Binder design against S-methyl-5-thioribose-1-phosphate isomerase

A tryptophan is the landmark of this site on S-methyl-5-thioribose-1-phosphate isomerase, an enzyme of methionine salvage. It sits on a strand among aliphatic side chains, with charged residues around the margins. The starting design, a 94-residue minibinder, laid its own strand between two target strands and set its first helix against the neighboring surface. All structures and changes in binding described here were computed, and none was measured.

Target sequence: MIRSAYACGKIAQVHAGETRPWLQGARLTAWELLRDRIPVTLLADSAAAYLMQRGGIDWVIVGADRIAANGDVANKIGTYGLAVAARAHGVRFMVAAPTSTLDPEAFDGRAIPIENRPPEEIVAFAGQRVAAPGVNIWNPVFDVTPAELIDVLVTEKGAIEHPDAVSLRALLTRDHRVD

Starting binder sequence: GKKKRLSLIVDPESLKKVAKFVLGYFLSKDAALRKLSPEEQLIEFIKYIAELGFDDEEEKEEAVEIIENFAKEMGVEVEDAEEALEEALEYVNQ

This is the structural model for those sequences.
């Protein structure tokens, strides 16, 4: 998509979150190449809702770490907030993931365990502590976006508009083999 | 301009891994591509997927499945989508 001559004609700009606490978005060596073809702007994670409020954003696009049978999506912390803001501002919300992320044994997002990681990830910045000593920390690394907030799920087996349990089951039972 | 171009907010880590899925979705909605015959649409689709490239065998397998699904949607048979992708990779790298 990003380096495709076709995609450059269809995409005006890309905004990328910084992705606290690990700042994975700020580590965008591949995105530097995009400035020659597609403008890329880094934004603070908390600024995405304001950007959507200003208008002019068509899609929010995220991946998935696990997708429950009903279409609920577990993904990196902050994804749920993006989905809520997108719905509130009429911005379409896409989840793109391989079908290997689908978990038919998890009935809904409540069945997906959410890992908490060590407090050190959020109490310090650049190796320096910035949080008050003794403060309690809650550091979940994933959240869950309910299926009703997802406009499109895109996989290698096709796209599903407004995914739900029926459409996901149908996607998983597609036969792509040549007999 | 005459045509609306898309403005996106993306997760940059996920975008690298899923770019071909997203490209496939937007290409399937492309009005200019849909003016071609189904066979020509498949050829152009394979070229765009090849231009993305891929880093490993898993990403290649995903690309092959995307091509197979697109061909199925167009009603066009593709005997060996992996071979077609490899041929397109050679062509786009000239």
């Amino acid at each position: 998509m990003i380096r495709s001559a076709y995609a450059c004609g269809k995409i005006a700009q890309v905004h990328a979150g910084e992705t606290r606490p690990w700042l994975q978005g700020a580590r965008l060596t591949a995105w530097e190449l995009l400035r020659d073809r597609i403008p890329v702007t880094l934004l603070a994670d908390s600024a995405a809702a304001y950007l959507m409020q200003r208008g002019g954003i068509d899609w929010v696009i995220v991946g998935a770490d696990r997708i429950a049978a009903n279409g609920d999506v577990a993904n990196k912390i902050g994804t749920y907030g993006l989905a809520v803001a997108a719905r509130a501002h009429g911005v379409r919300f896409m989840v793109a993931a391989p079908t290997s992320t689908l978990d038919p044994e998890a009935f809904d997002g409540r069945a997906i365990p959410i890992e908490n990681r060590p407090p050190e990830e959020i109490v310090a910045f650049a190796g320096q502590r910035v949080a008050a000593p003794g403060v309690n920390i809650w550091n979940p690394v994933f959240d869950v976006t309910p299926a009703e907030l997802i406009d499109v799920l895109v996989t290698e087996k096709g796209a599903i508009e407004h995914p739900d349990a029926v459409s996901l089951r149908a996607l998983l039972t597609r036969d792509h083999r040549v007999d | 301009g005459k045509k609306k171009r898309l403005s996106l907010i993306v997760d940059p880590e996920s975008l690298k891994k899923v770019a071909k899925f997203v490209l496939g979705y937007f290409l399937s909605k492309d009005a200019a591509l849909r003016k071609l015959s189904p066979e020509e649409q498949l050829i152009e689709f394979i070229k765009y997927i090849a231009e993305l490239g891929f880093d490993d065998e898993e990403e290649k397998e995903e690309a092959v499945e995307i091509i197979e699904n697109f061909a199925k949607e167009m009603g066009v048979e593709v005997e060996d989508a992996e071979e077609a992708l490899e041929e397109a990779l050679e062509y786009v790298n000239q």

Each trial made one or two substitutions in the baseline, the best design up to that point, and was compared with it.

Trial 1. Changing A to L at position 19, in the binder's first helix, ranked worse. The alanine had only grazed target M1, and the leucine variant could not be placed on the target with confidence. There may have been too little room for a larger side chain, though no reliable pose was available to show it. The baseline stayed as it was.

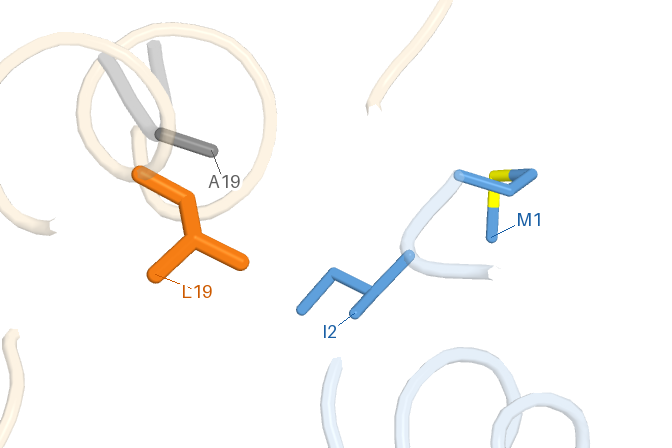
A to L at binder position 19 near target M1 and I2, with the old side chain in gray, the new one in orange and target residues in blue. Each close-up shows one of several predicted models, with close polar atoms joined by dashes; a bond that most other predictions lack is treated as absent in the text.

Trial 2. L to Y at position 6, together with N to E at position 69, greatly reduced predicted binding. In the binder's strand, L6 had made backbone hydrogen bonds with target K10 and A12 and rested against D58 and W59. Binder N69, in the fourth helix, had touched target K157 and hydrogen-bonded to R174. A glutamate might seem suited to those basic neighbors, but the variant yielded no dependable complex. The loss could not be assigned to either substitution, and both were dropped.

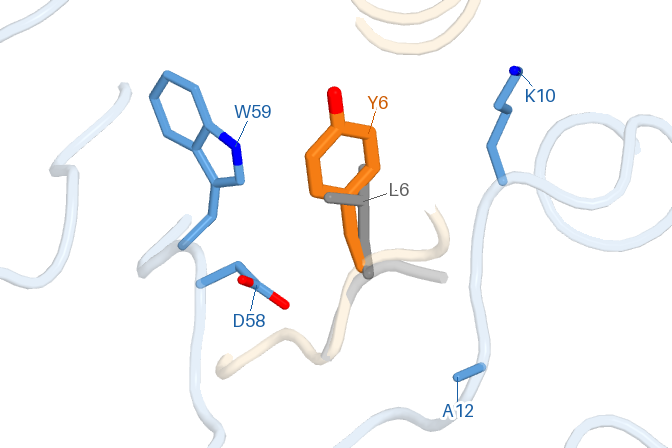
L to Y at binder position 6, with target K10, A12, D58 and W59.

Trial 3. With E to A at position 65, the modelled interaction got stronger. This glutamate in the binder's fourth helix had lain against target E156, putting two negative charges close together. Alanine kept the contact without the charge, so relief of repulsion is the likely explanation. The variant became the baseline.

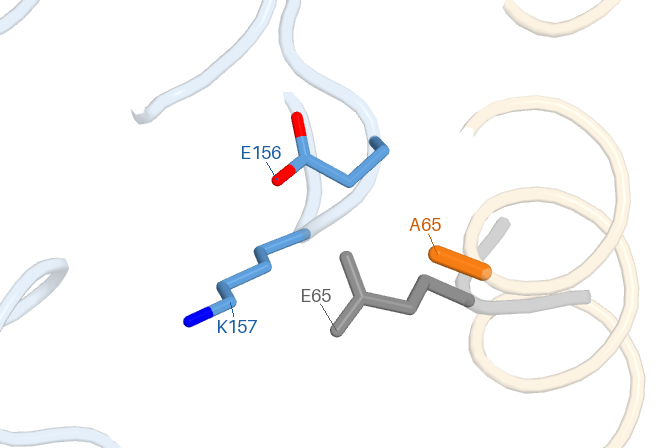
E to A at binder position 65, beside target E156 and K157.

Trial 4. S to N at position 7 left predicted binding essentially unchanged. The serine, in the binder's strand, had touched and hydrogen-bonded to target Q13. Asparagine gave that up but retained the contact with target I57, the bond to the G56 backbone and the main-chain pairing with D58 and W59. A few contacts appeared elsewhere, including a hydrogen bond from binder D30 to target Y6. The backbone pairing, which either residue can supply, probably mattered more here than the side chain. Serine was retained.

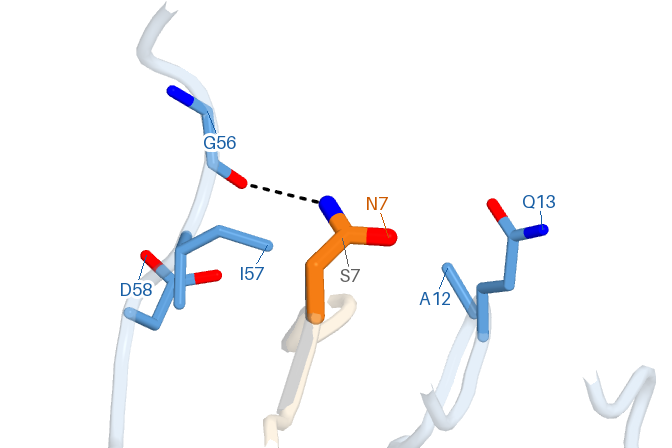
S to N at binder position 7, with target Q13, G56, I57 and D58.

Trial 5. Combining L to Y at position 6 with S to L at position 14 gave a design that ranked lower. The tyrosine preserved the backbone bonds to target K10 and A12 and lay against D58 and W59. In the first helix, binder S14 had only brushed target G63 and N75, whereas leucine pressed against G63. Binder I9 also picked up target A48 and V60. These added contacts do not explain the decline, and neither substitution was kept. Tyrosine at position 6 was at least compatible with a pose, which casts some suspicion on the glutamate in trial 2.

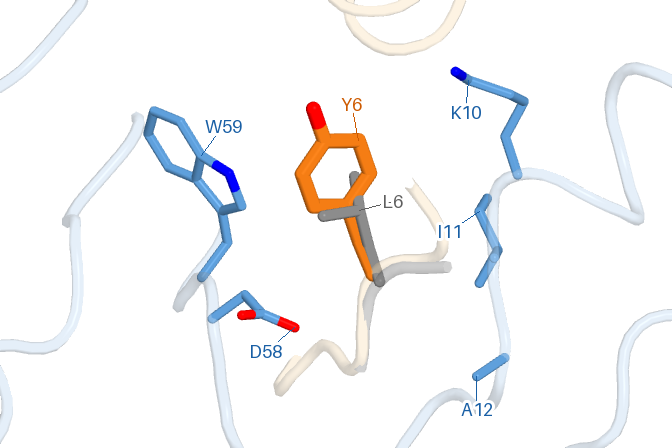
L to Y at binder position 6, with target K10, I11, A12, D58 and W59.

Trial 6. The calculation strongly disfavored F to V at position 21. From the binder's first helix, the phenylalanine ring had spread across target A96, A97, P98, T155 and E156. With valine, no trustworthy pose was found. Valine is also hydrophobic, but it is much shorter and less comfortable in a helix, and presumably could not bridge those two stretches of the target. Since this substitution came alone, it marked F21 as an important residue, and the baseline kept it.

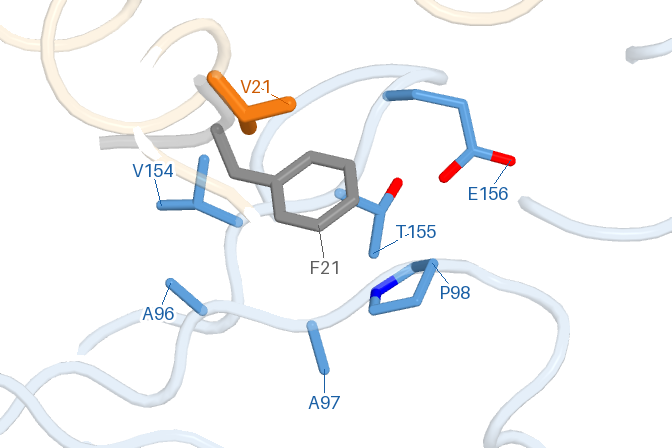
F to V at binder position 21, with target A96, A97, P98, T155 and E156.

Trial 7. R to L at position 5 and N to Y at position 69 together ranked far worse. Binder R5, in the loop before the strand, had hydrogen-bonded to the backbone of target C8 and touched A12, while binder N69 had leaned on target K157. Leucine cannot make that side-chain bond, and tyrosine needs much more space than asparagine. Either could have mattered, but the variant's placement was too uncertain to say. The pair was discarded.

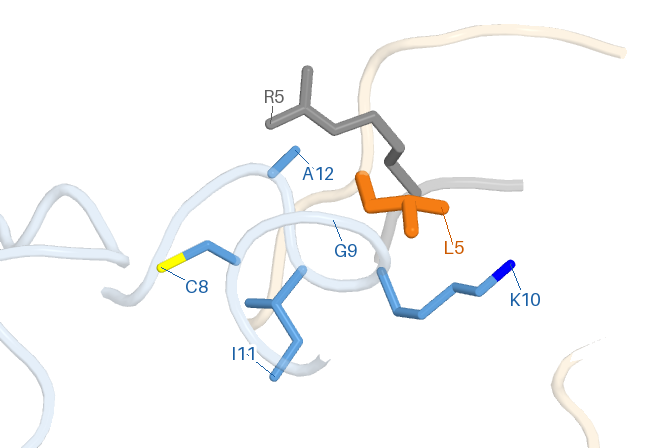
R to L at binder position 5, laid onto the earlier design's pose, with target C8, G9, K10, I11 and A12.

Trial 8. Predicted binding improved with V to N at position 18 and I to V at position 66. Binder V18, in the first helix, had simply rested on target A96. Asparagine kept that contact and added a hydrogen bond to the A96 backbone. In the fourth helix, valine touched target E156 just as isoleucine had. A short amide is well suited to an exposed backbone group, so the new bond is a plausible source of the gain, although the two substitutions were never separated. Both entered the baseline.

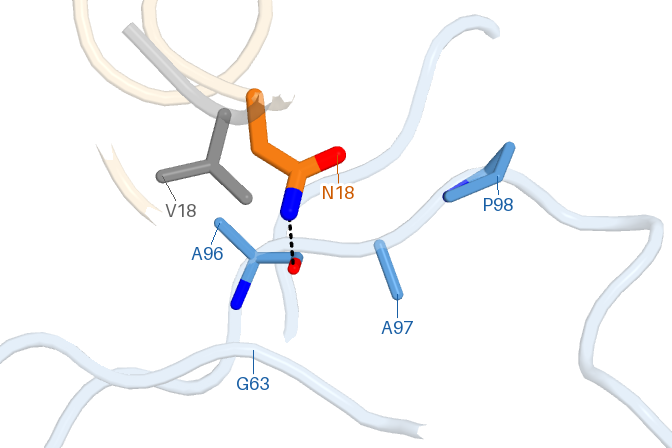
V to N at binder position 18, with target G63, A96, A97 and P98.

Trial 9. After D to E at position 11, the design ranked about the same. The aspartate, in the loop between the binder's strand and first helix, had formed a salt bridge with target K76. The longer glutamate instead touched target V62 and hydrogen-bonded to N75 and the G63 backbone, while the main-chain bond to I61 survived. Binder E13 also lost its salt bridge to K76. The new polar contacts apparently made up for the old ones, and aspartate stayed.

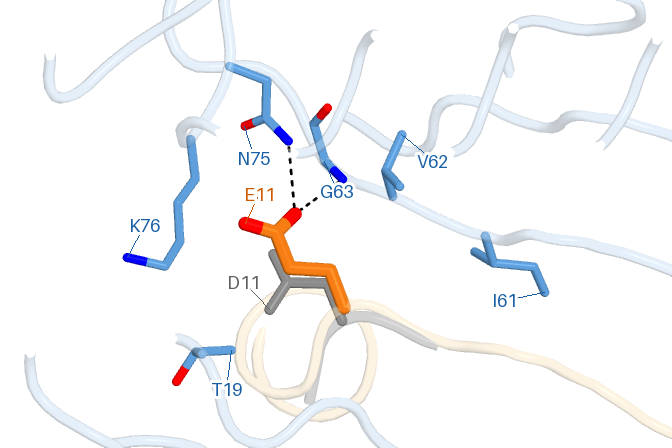
D to E at binder position 11, with target I61, V62, G63, N75 and K76.

Trial 10. Y to F at position 91 made no appreciable difference to predicted binding. Neither residue, in the binder's fifth helix, had a persistent contact with the target, so the hydroxyl had no evident role at the interface. The salt bridge between binder E13 and target K76 disappeared again, suggesting that it was marginal. The baseline was not replaced.

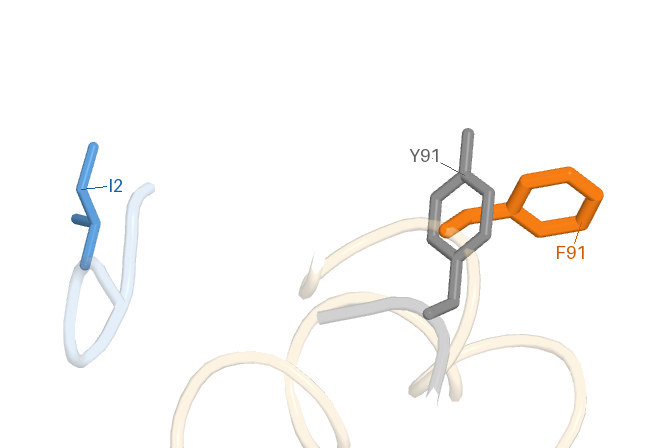
Y to F at binder position 91, with target I2.

Trial 11. The pairing of V to W at position 10 with V to K at position 22 ranked far lower. At the end of the binder's strand, V10 had fitted against target V14 and A16 and made backbone bonds with H15 and G17. Binder V22, in the first helix, had met target I61 and M94. The variant had no credible pose. Tryptophan could have crowded the strand pairing, and lysine would have brought a charge to a nonpolar patch, but their effects could not be told apart. Both valines remained.

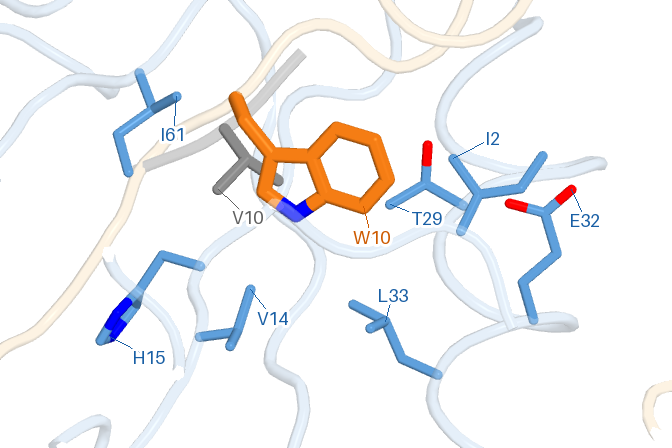
V to W at binder position 10, with target V14, H15, T29, E32, L33 and I61.

Trial 12. When F to L at position 26 was joined by N to D at position 69, the modelled interaction got much weaker. Binder F26, in the first helix, had reached target Y6, W59 and M94, whereas leucine reached only W59. The aspartate lost the contact with target K157 despite their opposite charges. The binder shifted, gaining contacts near the target's N terminus but losing backbone bonds from its S7 to target W59 and its V10 to target G17. The large ring may have helped seat the binder, though the change at position 69 could equally have contributed. Neither was carried forward.

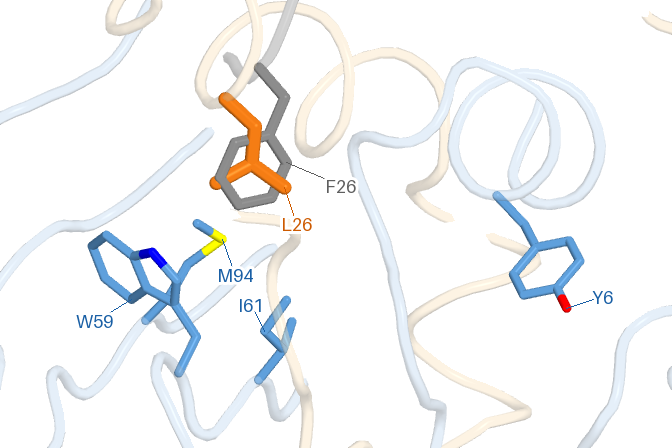
F to L at binder position 26, with target Y6, W59, I61 and M94.

Trial 13. S to A at position 14, with A to E at position 32, was favored by the calculation. Alanine traded the serine's hydrogen bond to the backbone of target G63 for a nonpolar contact with V62. Position 32, in the binder's second helix, had no lasting target contact before or after. Elsewhere, binder D30 and E51 gained hydrogen bonds to target Y6 and the A5 backbone, while binder E13, Y48 and E62 lost contacts with target K76, S4 and P98, respectively. Alanine's small size and preference for helices may have helped, but an indirect effect of the glutamate cannot be excluded. This design became the baseline.

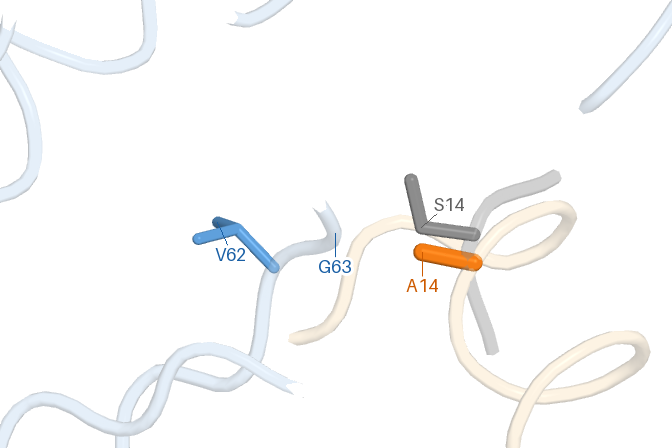
S to A at binder position 14, beside target V62 and G63.

Trial 14. Predicted binding fell sharply with P to N at position 12 and L to Y at position 52. Proline, at the start of the binder's first helix, had rested on target A16 and T29. Asparagine lost A16 but hydrogen-bonded to T29. In the third helix, tyrosine touched target M1 as leucine had, and neighboring binder E51 lost its bond to the backbone of target A5. These modest changes do not readily account for so large a drop, though proline's rigidity may have helped hold the turn out of the strand. The baseline stood.

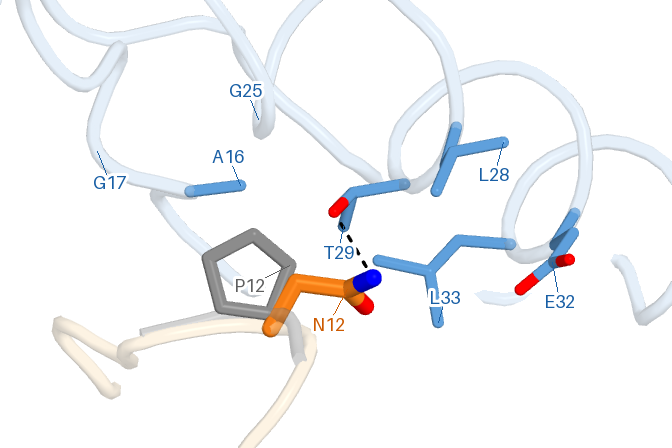
P to N at binder position 12, with target A16, G17, G25 and T29.

Trial 15. L to W at position 6 plus F to D at position 21 was heavily disfavored by the calculation. Tryptophan kept the leucine's contacts and added packing against target K10. Aspartate still touched target T155 and E156 but lost A97, P98 and V154, and it placed a negative charge beside E156. Binder L23 and L27 also came away from target Y6. Given trial 6, removal of the phenylalanine ring is the likelier cause, although the tryptophan was not tested alone. Both substitutions were set aside.

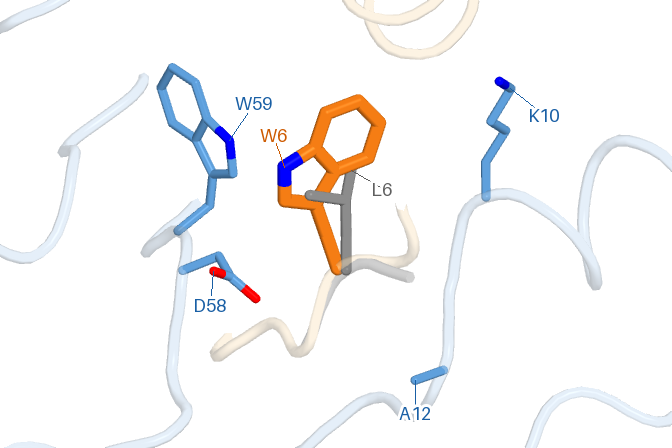
L to W at binder position 6, with target K10, A12, D58 and W59.

Trial 16. A variant carrying L to M at position 8 and D to A at position 30 ranked much worse. In the middle of the binder's strand, L8 had nestled against target I11, W59 and I61, with backbone bonds to Q13 and H15. Methionine packed only against I61 and paired with V14 instead, as the binder moved. In the loop after the first helix, alanine gave up D30's hydrogen bond to target Y6 and salt bridge to K10. Binder S7 also lost its hold on target Q13. Disturbed strand pairing and the loss of that polar tether could each have contributed, and the variant was not kept.

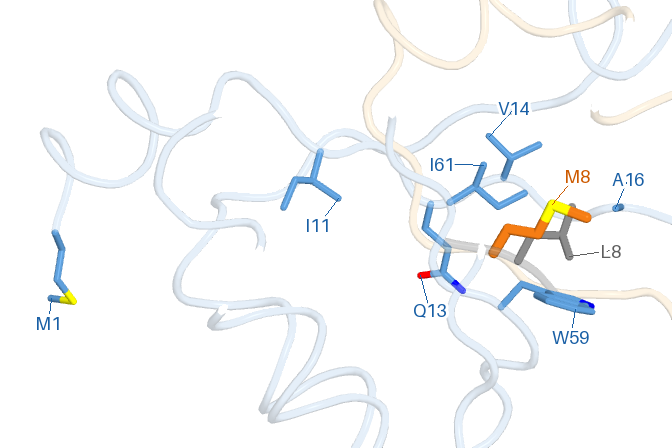
L to M at binder position 8, with target I11, Q13, V14, W59 and I61.

The best design overall came from trial 13. It ranked far better than the start and had a confidently predicted interface. It carried S to A at position 14, V to N at position 18, A to E at position 32, E to A at position 65 and I to V at position 66.

Final binder sequence: GKKKRLSLIVDPEALKKNAKFVLGYFLSKDAELRKLSPEEQLIEFIKYIAELGFDDEEEKEEAVAVIENFAKEMGVEVEDAEEALEEALEYVNQ

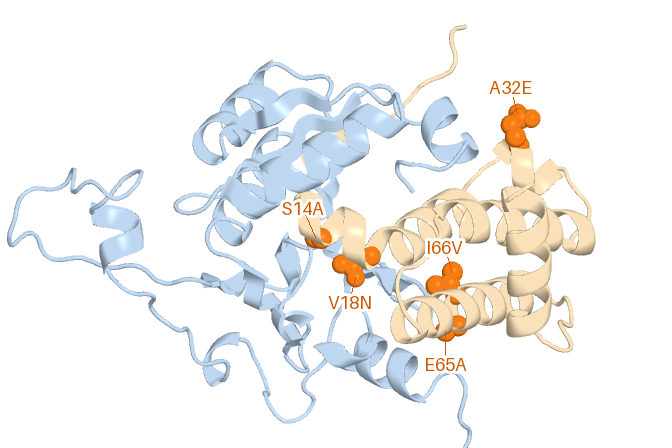
The final complex, with the target in pale blue, the binder in pale orange and the side chains that differ from the start as orange spheres.

For this target, the predictions favor a binder strand at positions 6 to 10 that pairs with the target backbone on both sides. Aliphatic side chains suited it: L8 against target I11, W59 and I61, I9 against L51, M52 and I57, and V10 against V14 and A16. Position 7 accepted either serine or asparagine, and position 11 either acidic residue.

The binder's first helix supplied the other main surface. The clearest preference was for a large aromatic residue at position 21, spanning target A97, P98 and V154 to E156. Binder V22, Y25 and F26 covered the nonpolar patch around target W59 and M94, though none was tested alone. The calculation favored alanine over leucine at position 19, and the best design had alanine at position 14 and an amide at position 18 that reached the backbone of target A96.

At the margins, the predictions favor a small neutral residue at position 65, avoiding an acid beside target E156. Binder R5, L6, P12, D30, L52 and N69 are reasonable to preserve, with the caveat that each was replaced only in paired substitutions. The changes to avoid are those that shrink the aromatic cover, bring charge onto the nonpolar patch or crowd the strand pairing, and an extra contact alone was no assurance of better predicted binding.